# A nanobody against a RelE/StbE family toxin

The surface covered by the starting nanobody ran across the target's strands, from Asp3 and Ala5 to Arg70, Leu79 and Arg80. It also took in His7, the helical residues Lys8 and Thr9, loops carrying Tyr53 and Glu73, and Leu87 and Phe88 near the C terminus. The target was an mRNA interferase toxin of the RelE/StbE family, from a type II toxin-antitoxin system of Epsilonproteobacteria.Target sequence: MLDIAIHKTFTKDVKKAKLNPTNSAKLFMYISLLLNGEELPSQSKDHDLTGTYQDTREFHISGDLLVVYRIEENTLELLRLGTHSQLFK

Starting nanobody sequence: QLQLVESGGGLVQAGGSMRLSCAASGTLDIPRMGWHRQAPGKQRELVARIIEENIRYDDSVKGRFTISRDNTKNTVYLQMNSLKVEDTAVYYCAATTYELSGGEVIFTDYWGQGTQVTVSS

Structure prediction before any mutation:
């Protein structure tokens, strides 16, 4: 099972997002799957962000709400949470 | 730009202790800091690192070395106890920052110039 590192930016993003119970449950479920090295469900649209940085990926909690993460050195790093326009503007 | 300045290296007898320090200049928000080492003829290898509150050690130093961080000074420390001749290497401070730009996450690694640690038998 991977170690977890939660970046301060992710914590701030979660506070701003005020996730409803359904989205909170999806977030916990998807993090658990990643920590155990399991594939996310197809509806999460989990994919690589770029080819320039190793294992930087995103998955969707809902249609436009996503999580940016990286796996490196046996550690799941949670970087950001928000809409694509909020995060990549 | 981020600059890393190591200090604290030198010569020590086997079984001894030494503390390395690395101060980062610039902004105070550096999510990842740590230490790598390189012995002559070998590849640079991870010794220890901190990502936020997550700490990882190489197995060869676990129980003997302790990494810690003072976020108010943006400084990372490596306390090295029970030193062995095999610990002889140049020790490099490392830091990683990231930013989101143009639909990408960009990580930038910064390295210190290194400090020699020599453990004599």
């Amino acid at each position: 099972m991977l170690d977890i590192a939660i970046h301060k930016t992710f914590t701030k993003d979660v506070k701003k997002a005020k996730l409803n119970p359904t989205n909170s449950a999806k977030l916990f479920m998807y993090i658990s799957l990643l920590l155990n090295g399991e594939e996310l469900p197809s509806q999460s649209k989990d994919h690589d962000l770029t080819g320039t940085y190793q294992d930087t990926r995103e998955f969707h909690i809902s249609g436009d709400l996503l999580v940016v993460y990286r796996i490196e050195e046996n550690t799941l790093e949670l970087l950001r949470l928000g809409t694509h326009s909020q995060l990549f503007k | 730009q981020l600059q890393l300045v190591e200090s604290g290296g030198g010569l020590v007898q086997a079984g001894g202790s030494m503390r390395l320090s690395c101060a980062a200049s610039g902004t105070l928000d550096i999510p990842r800091m740590g230490w790598h080492r390189q012995a002559p003829g070998k590849q640079r290898e991870l010794v220890a690192r901190i990502i936020e509150e997550n700490i990882r050690y190489d197995d060869s130093v676990k129980g003997r070395f302790t990494i810690s961080r003072d976020n108010t000074k943006n400084t990372v420390y490596l306390q090295m106890n029970s030193l062995k001749v095999e610990d002889t290497a140049v020790y490099y401070c490392a830091a990683t920052t990231y930013e989101l730009s143009g639909g990408e996450v960009i990580f930038t690694d910064y390295w210190g110039q290194g400090t020699q640690v020599t453990v004599s038998s």

All structures were predicted, and every outcome came from comparing computed interfaces rather than from measurement. Numbering is sequential along each chain and follows no antibody scheme. Every replacement was made in the binder, on the parent sequence, meaning the best design up to that point.

## 1. Glu104Asn

Binder Glu104, in CDR3, only grazed target Thr50, Thr52 and Phe88. Its replacement by asparagine was predicted to be neutral, and the parent sequence was kept. Asn104 brushed target Thr50, Gly51 and Phe88 just as lightly, suggesting that neither the charge nor the length of glutamate mattered much in this pose.

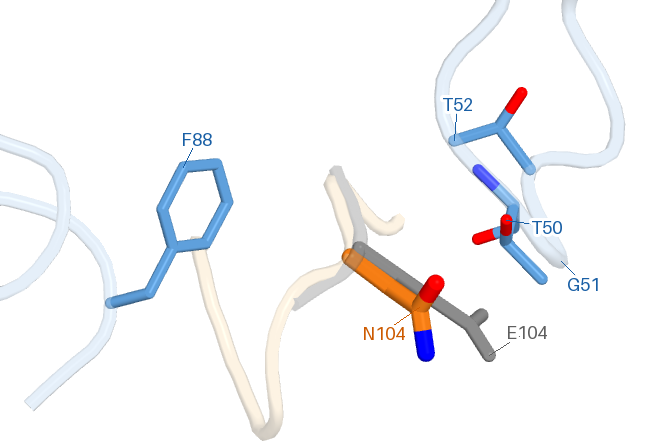
Glu104Asn, with the old side chain in gray, the new one in orange, and target Thr50, Gly51, Thr52 and Phe88 in blue. Only one of the repeated predictions is pictured each time, with dashes for its possible hydrogen bonds; only those that persist from model to model count as bonds in the text.

## 2. Ile51Arg and Glu52Asp

In CDR2, Ile51 rested against target Ala5, His7 and Glu77. Binder Glu52 lay along target His7 and Lys8, hydrogen bonding to the Lys8 backbone. With both replaced, computed binding went down sharply, and the variant was dropped. No reliable pose emerged. Arginine may have been too long and polar for the isoleucine site, or aspartate too short to reach the backbone.

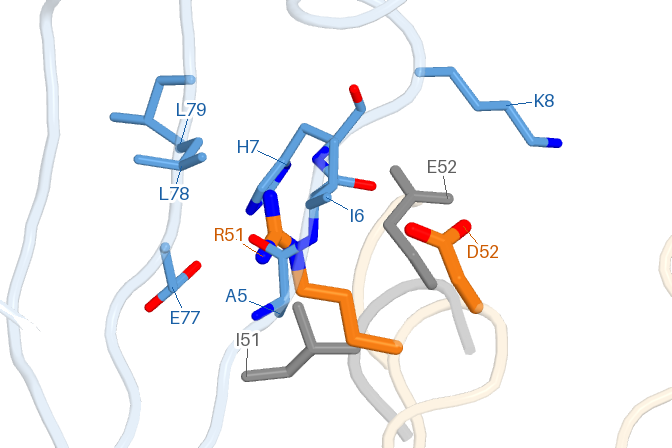
Ile51Arg and Glu52Asp, overlaid on the parent's pose near target Ala5, His7, Lys8 and Glu77.

## 3. Tyr98Phe

The ring of CDR3 Tyr98 sat against target His7 and Leu79, and the residue hydrogen bonded to target Thr9. Removing the hydroxyl was predicted to be beneficial, and this variant became the parent sequence.

Phe98 kept the ring contacts without the hydrogen bond. Elsewhere, binder Pro31 eased off target His7, binder Arg56 lost its salt bridge to target Asp3, and the backbone of binder Phe107 lost its bond to target Tyr53. These losses did not explain the gain, though a ring with no hydroxyl to desolvate may have suited the surface near Leu79.

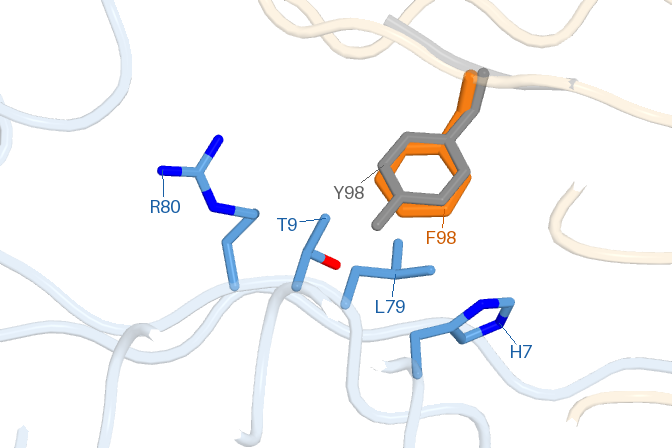
Tyr98Phe beside target His7, Thr9, Leu79 and Arg80.

## 4. Phe98Gln

Glutamine took the place of the ring lying on target His7 and Leu79. The variant underperformed in silico, so Phe98 stayed. Gln98 hydrogen bonded to His7 but gave up the packing. Among other shifts, binder Arg56 regained its salt bridge to target Asp3, while binder Asp29 lost one to target Lys8. A polar contact apparently could not make up for the aromatic surface.

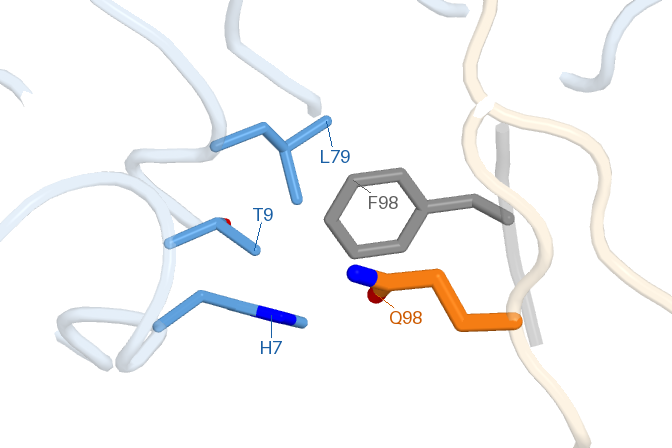
Phe98Gln with target His7, Thr9 and Leu79.

## 5. Ile106Leu and Phe107His

In the parent sequence, CDR3 Ile106 had no consistent partner, while Phe107 leaned on target Thr56, Arg70 and Leu79. The paired replacement was predicted to be deleterious and was not kept. His107 lay against target Tyr53 and Arg70, hydrogen bonding to Arg70 and, through its backbone, to Tyr53. Losing the nonpolar contact with Leu79 may have outweighed these bonds, but this variant alone could not separate the replacements.

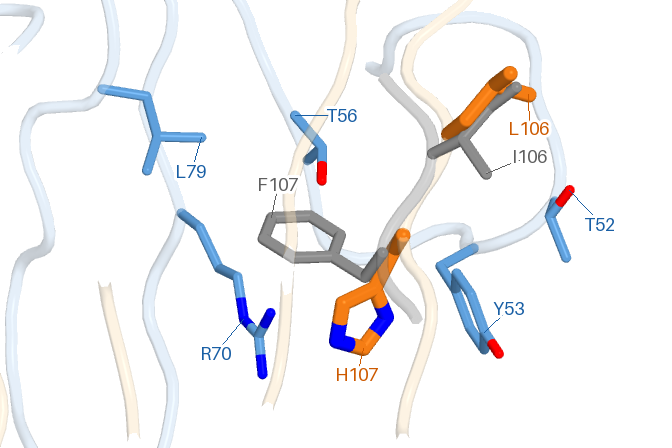
Ile106Leu and Phe107His near target Thr52, Tyr53, Thr56, Arg70 and Leu79.

## 6. Glu53Gly

Binder Glu53, in CDR2, made no lasting contact with the target. Computed binding went down with glycine, and glutamate was retained. Gly53 had no steady partner either, but target His7 lost its contact with binder Ile51 and gained one with binder Pro31. The effect was probably indirect, with the flexible glycine loosening the loop that positioned Ile51.

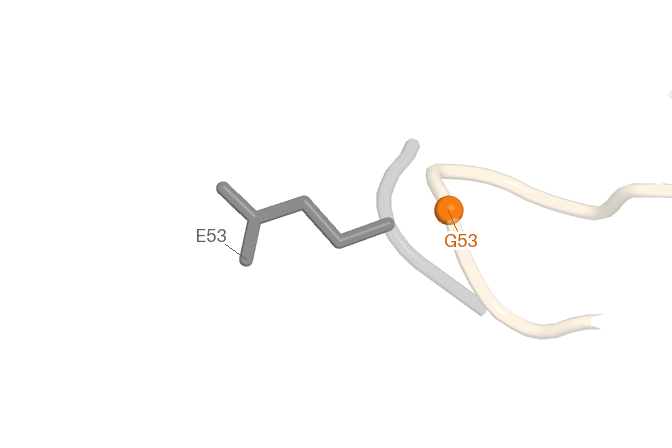
Glu53Gly, with no target residue near enough to be drawn.

## 7. Ile106Leu

This time Ile106, which had no stable hold on the target, was replaced alone. Computed binding was essentially unchanged, and the parent sequence stood. Leu106 was equally disengaged. By inference, the loss in variant 5 came from Phe107His or from the combination.

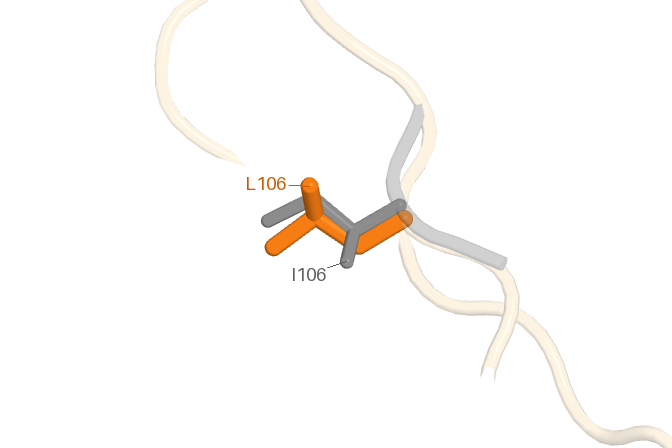
Ile106Leu, with no target residue within drawing distance.

## 8. Pro31Tyr and Phe107His

CDR1 Pro31 only skimmed target His7, while CDR3 Phe107 covered target Thr56, Arg70 and Leu79. The variant outperformed the parent sequence in silico, and both replacements were carried forward.

His107 now nestled against target Thr52 and Tyr53, with hydrogen bonds to Thr52 involving both backbone and side chains. Tyr31 found no steady partner, but its neighbor Ile30 settled onto target Lys8 and Thr9. Binder Arg56 took over salt bridging to target Glu73 from binder Arg32 and Arg49, and binder Asp29 lost its bridge to target Lys8.

Since His107 had also appeared in an underperforming variant, its value seemed to depend on context. Removing the proline may have let the interface resettle in a way that suited histidine, but neither replacement could be credited alone.

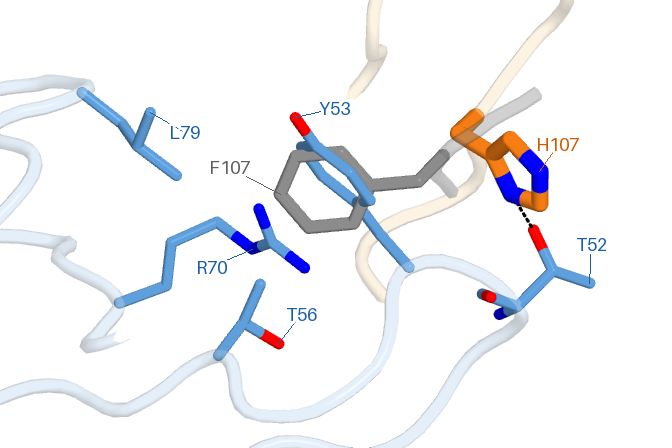
Phe107His among target Thr52, Tyr53, Thr56, Arg70 and Leu79.

## 9. Glu104Leu and Val105Thr

In the new parent sequence, binder Glu104 lay on target Thr50 and Gly51. Binder Val105 fitted against target Leu49, Tyr53 and Thr56, and its backbone paired with that of target Thr50, Thr52 and Tyr53. Replacing both was predicted to be strongly deleterious, and neither was kept.

Leu104 merely brushed target Phe88, and Thr105 hardly reached target Tyr53, which also lost contact with binder Thr96 and Phe98. Threonine resembles valine in shape, but its hydroxyl may have been unwelcome in this largely nonpolar site. Leu104 could also have contributed.

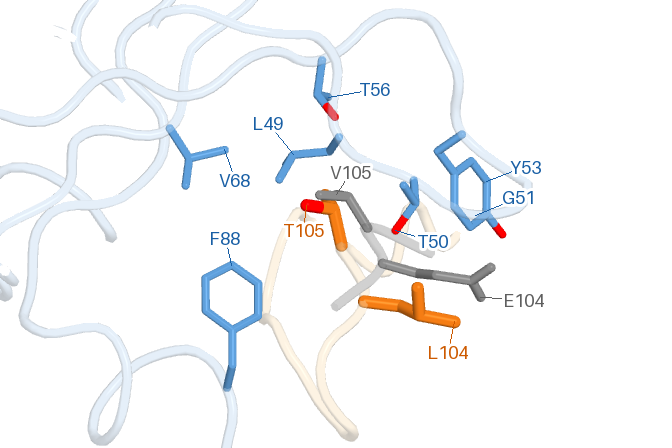
Glu104Leu and Val105Thr with target Leu49, Thr50, Gly51, Tyr53, Thr56 and Phe88.

## 10. Phe98Glu and Val105Tyr

Binder Phe98 by now touched target Tyr53, Leu79 and Arg80, while binder Val105 held the target loop from Leu49 to Tyr53. Computed binding went down steeply, and the variant was discarded. It could not be placed on the target with confidence. Burying a charge in place of a ring, or crowding a ring into a valine-sized space, could each have been responsible.

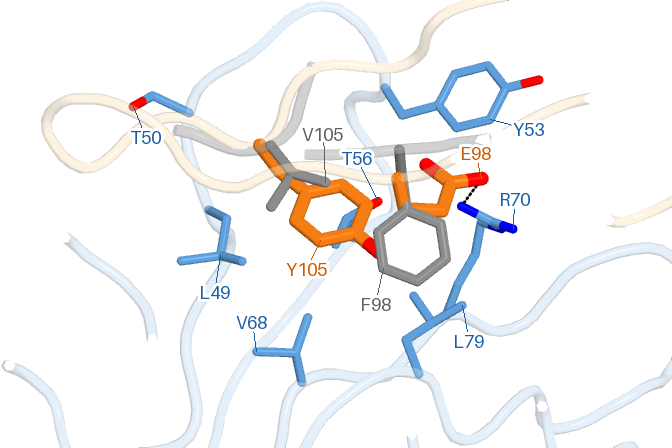
Phe98Glu and Val105Tyr near target Leu49, Tyr53, Thr56, Arg70 and Leu79.

## 11. Asn54Val and Arg56Leu

CDR2 Asn54 hydrogen bonded to target Asp3 and the Ile4 backbone while resting on Ala5. Binder Arg56 held target Glu73 through a salt bridge, packing and a bond to its backbone. The variant underperformed by a wide margin in silico and was set aside.

Val54 still touched Ala5 and Leu56 still touched Glu73, but their polar bonds were gone, and some CDR3 packing was lost too. A new hydrogen bond from binder Arg49 to target Thr75 did not compensate. This edge of the site appeared to need polar partners.

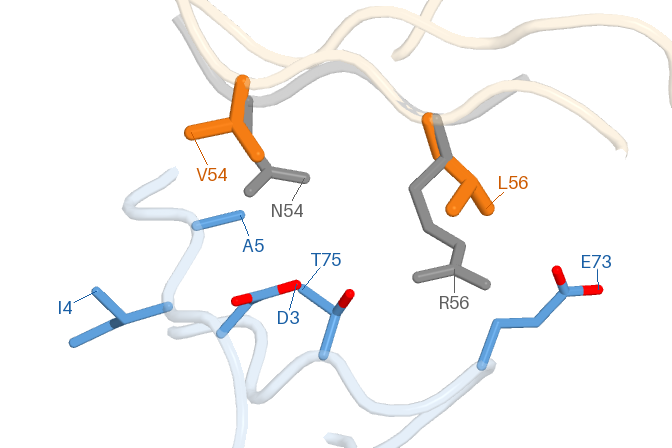
Asn54Val and Arg56Leu beside target Asp3, Ile4, Ala5, Glu73 and Thr75.

## 12. Phe98Tyr and Leu100Ile

In CDR3, Phe98 lay against target Tyr53, Leu79 and Arg80, and Leu100 against target Arg80, Leu87 and Phe88. Together the replacements were predicted to be highly deleterious, leaving the parent sequence in place.

Tyr98 touched target His7, Arg70 and Leu79 and hydrogen bonded to Arg70. Ile100 kept Leu87 and Phe88, but neither new residue packed against Arg80. Binder Val105 also lost its backbone pairing with target Thr50 and Thr52. The added hydroxyl, or isoleucine's branch next to the backbone, may have displaced CDR3.

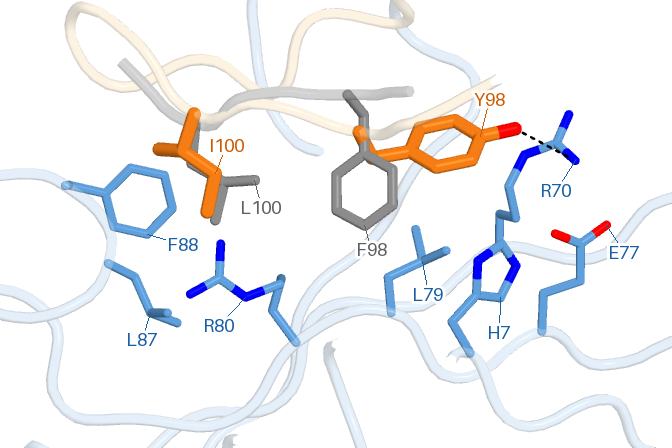
Phe98Tyr and Leu100Ile with target His7, Arg70, Leu79, Arg80, Leu87 and Phe88.

## 13. Asn54Val and Leu100Ile

This variant altered both binder Asn54, bonded to target Asp3 and Ile4, and binder Leu100, seated on target Arg80, Leu87 and Phe88. Computed binding went far down, and it was not adopted. With no dependable pose, the cause stayed uncertain, though separate anchors in CDR2 and CDR3 may have been weakened at once.

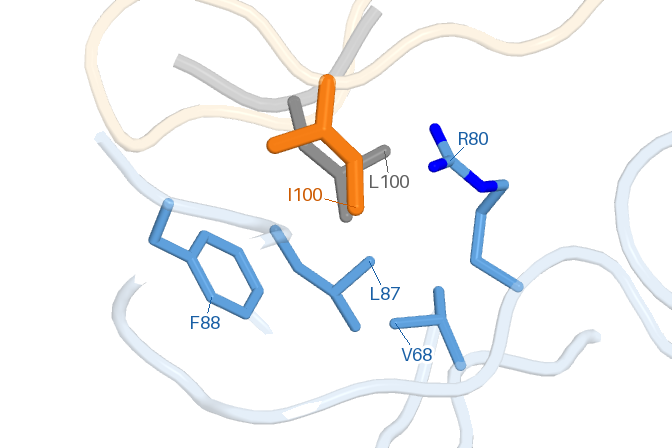
Leu100Ile near target Val68, Arg80, Leu87 and Phe88.

## 14. Leu100Ile and His107Phe

Binder Leu100 occupied the patch around target Leu87, and binder His107 hydrogen bonded to target Thr52. The variant heavily underperformed in silico and was dropped. It yielded no trustworthy pose. Phenylalanine cannot form histidine's side-chain hydrogen bonds, which offered one explanation. Leu100Ile was also suspect, since every variant containing it fared much worse, but it was never tested alone.

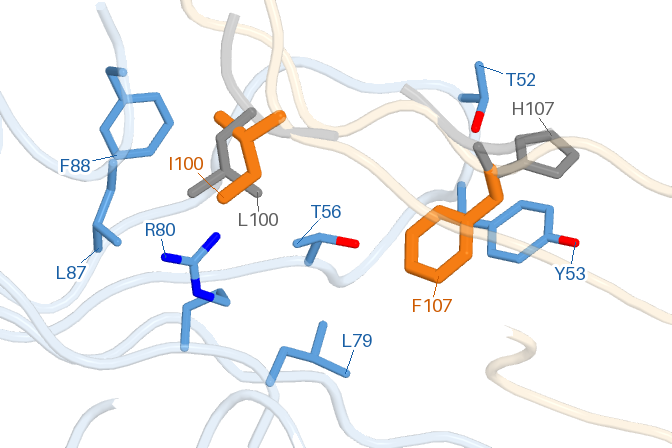
Leu100Ile and His107Phe with target Thr52, Tyr53, Arg80, Leu87 and Phe88.

## 15. Ser101Glu

CDR3 Ser101 made only glancing contact with target Phe88. Glutamate was predicted to be strongly deleterious, so serine remained. Glu101 formed no persistent contact, even with nearby target Lys89, and binder Ile106 lost its contact with target Gly51. These small changes did not account for so large an effect. Serine may have supported the shape of the loop.

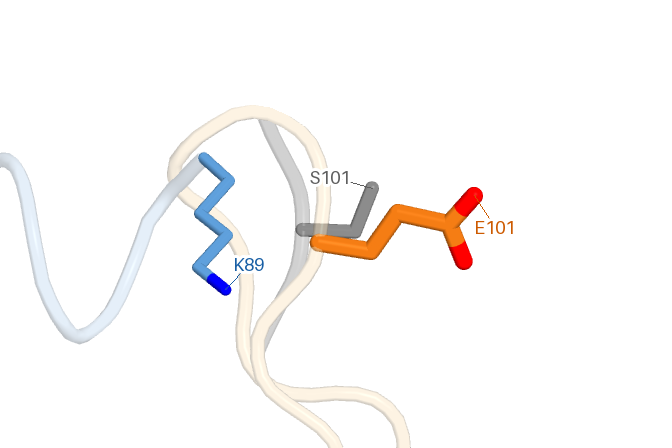
Ser101Glu near target Lys89.

## 16. Asn54Asp and Thr96Ile

Binder Asn54 engaged target Asp3, Ile4 and Ala5, while Thr96 in CDR3 rested on target Tyr53. Computed binding went down greatly, and the parent sequence was retained. No convincing pose was found. Aspartate would lack asparagine's hydrogen bond donor and face the like charge of Asp3, while the larger isoleucine might crowd Tyr53. Their shares could not be separated.

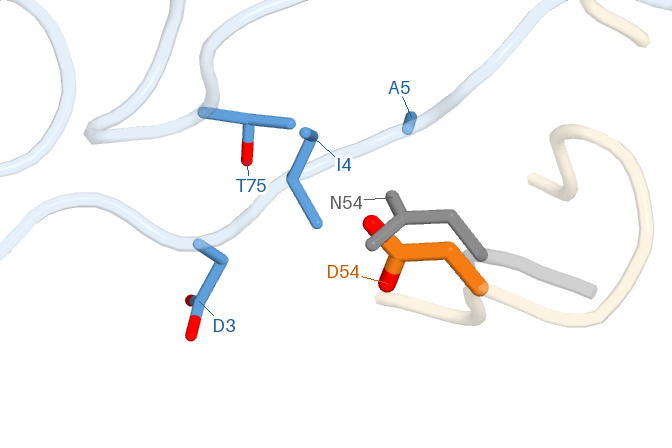
Asn54Asp beside target Asp3, Ile4, Ala5 and Thr75.

## The resulting design

The best design overall was variant 8, carrying Pro31Tyr, Tyr98Phe and Phe107His. It far outperformed the starting nanobody in silico, although its predicted interface was only moderately confident.

Final sequence: QLQLVESGGGLVQAGGSMRLSCAASGTLDIYRMGWHRQAPGKQRELVARIIEENIRYDDSVKGRFTISRDNTKNTVYLQMNSLKVEDTAVYYCAATTFELSGGEVIHTDYWGQGTQVTVSS

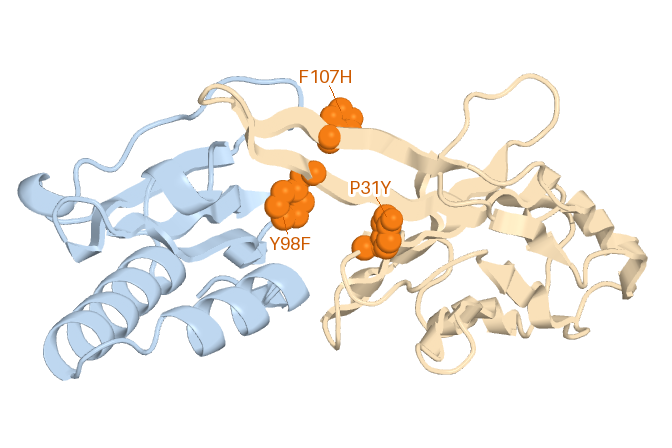
The final complex, with the target in pale blue, the binder in pale orange, and the side chains changed by Pro31Tyr, Tyr98Phe and Phe107His as orange spheres.

## What the target wanted from a binder

In CDR3, the predictions favored a nonpolar ring at position 98, against target Tyr53, Leu79 and Arg80, and leucine at 100, against target Arg80, Leu87 and Phe88. The target loop from Leu49 to Tyr53 was held by a compact, nonpolar valine at binder position 105, with its backbone paired to the loop. Histidine at 107 added hydrogen bonds there, but was favored only alongside binder Tyr31.

In CDR2, the favored arrangement had isoleucine at 51 over target Ala5 and His7, a neutral amide at 54 facing target Asp3 and Ile4, and arginine at 56 facing target Glu73. Most of these preferences rested on paired replacements, and the evidence was cleanest for Phe98.

The predictions argued against putting polar groups at the binder's nonpolar anchors, stripping the polar bonds from CDR2, or assuming that leucine to isoleucine was harmless at position 100. They also favored keeping binder Glu53 and Ser101, where single replacements lowered computed binding even though neither residue had much contact with the target.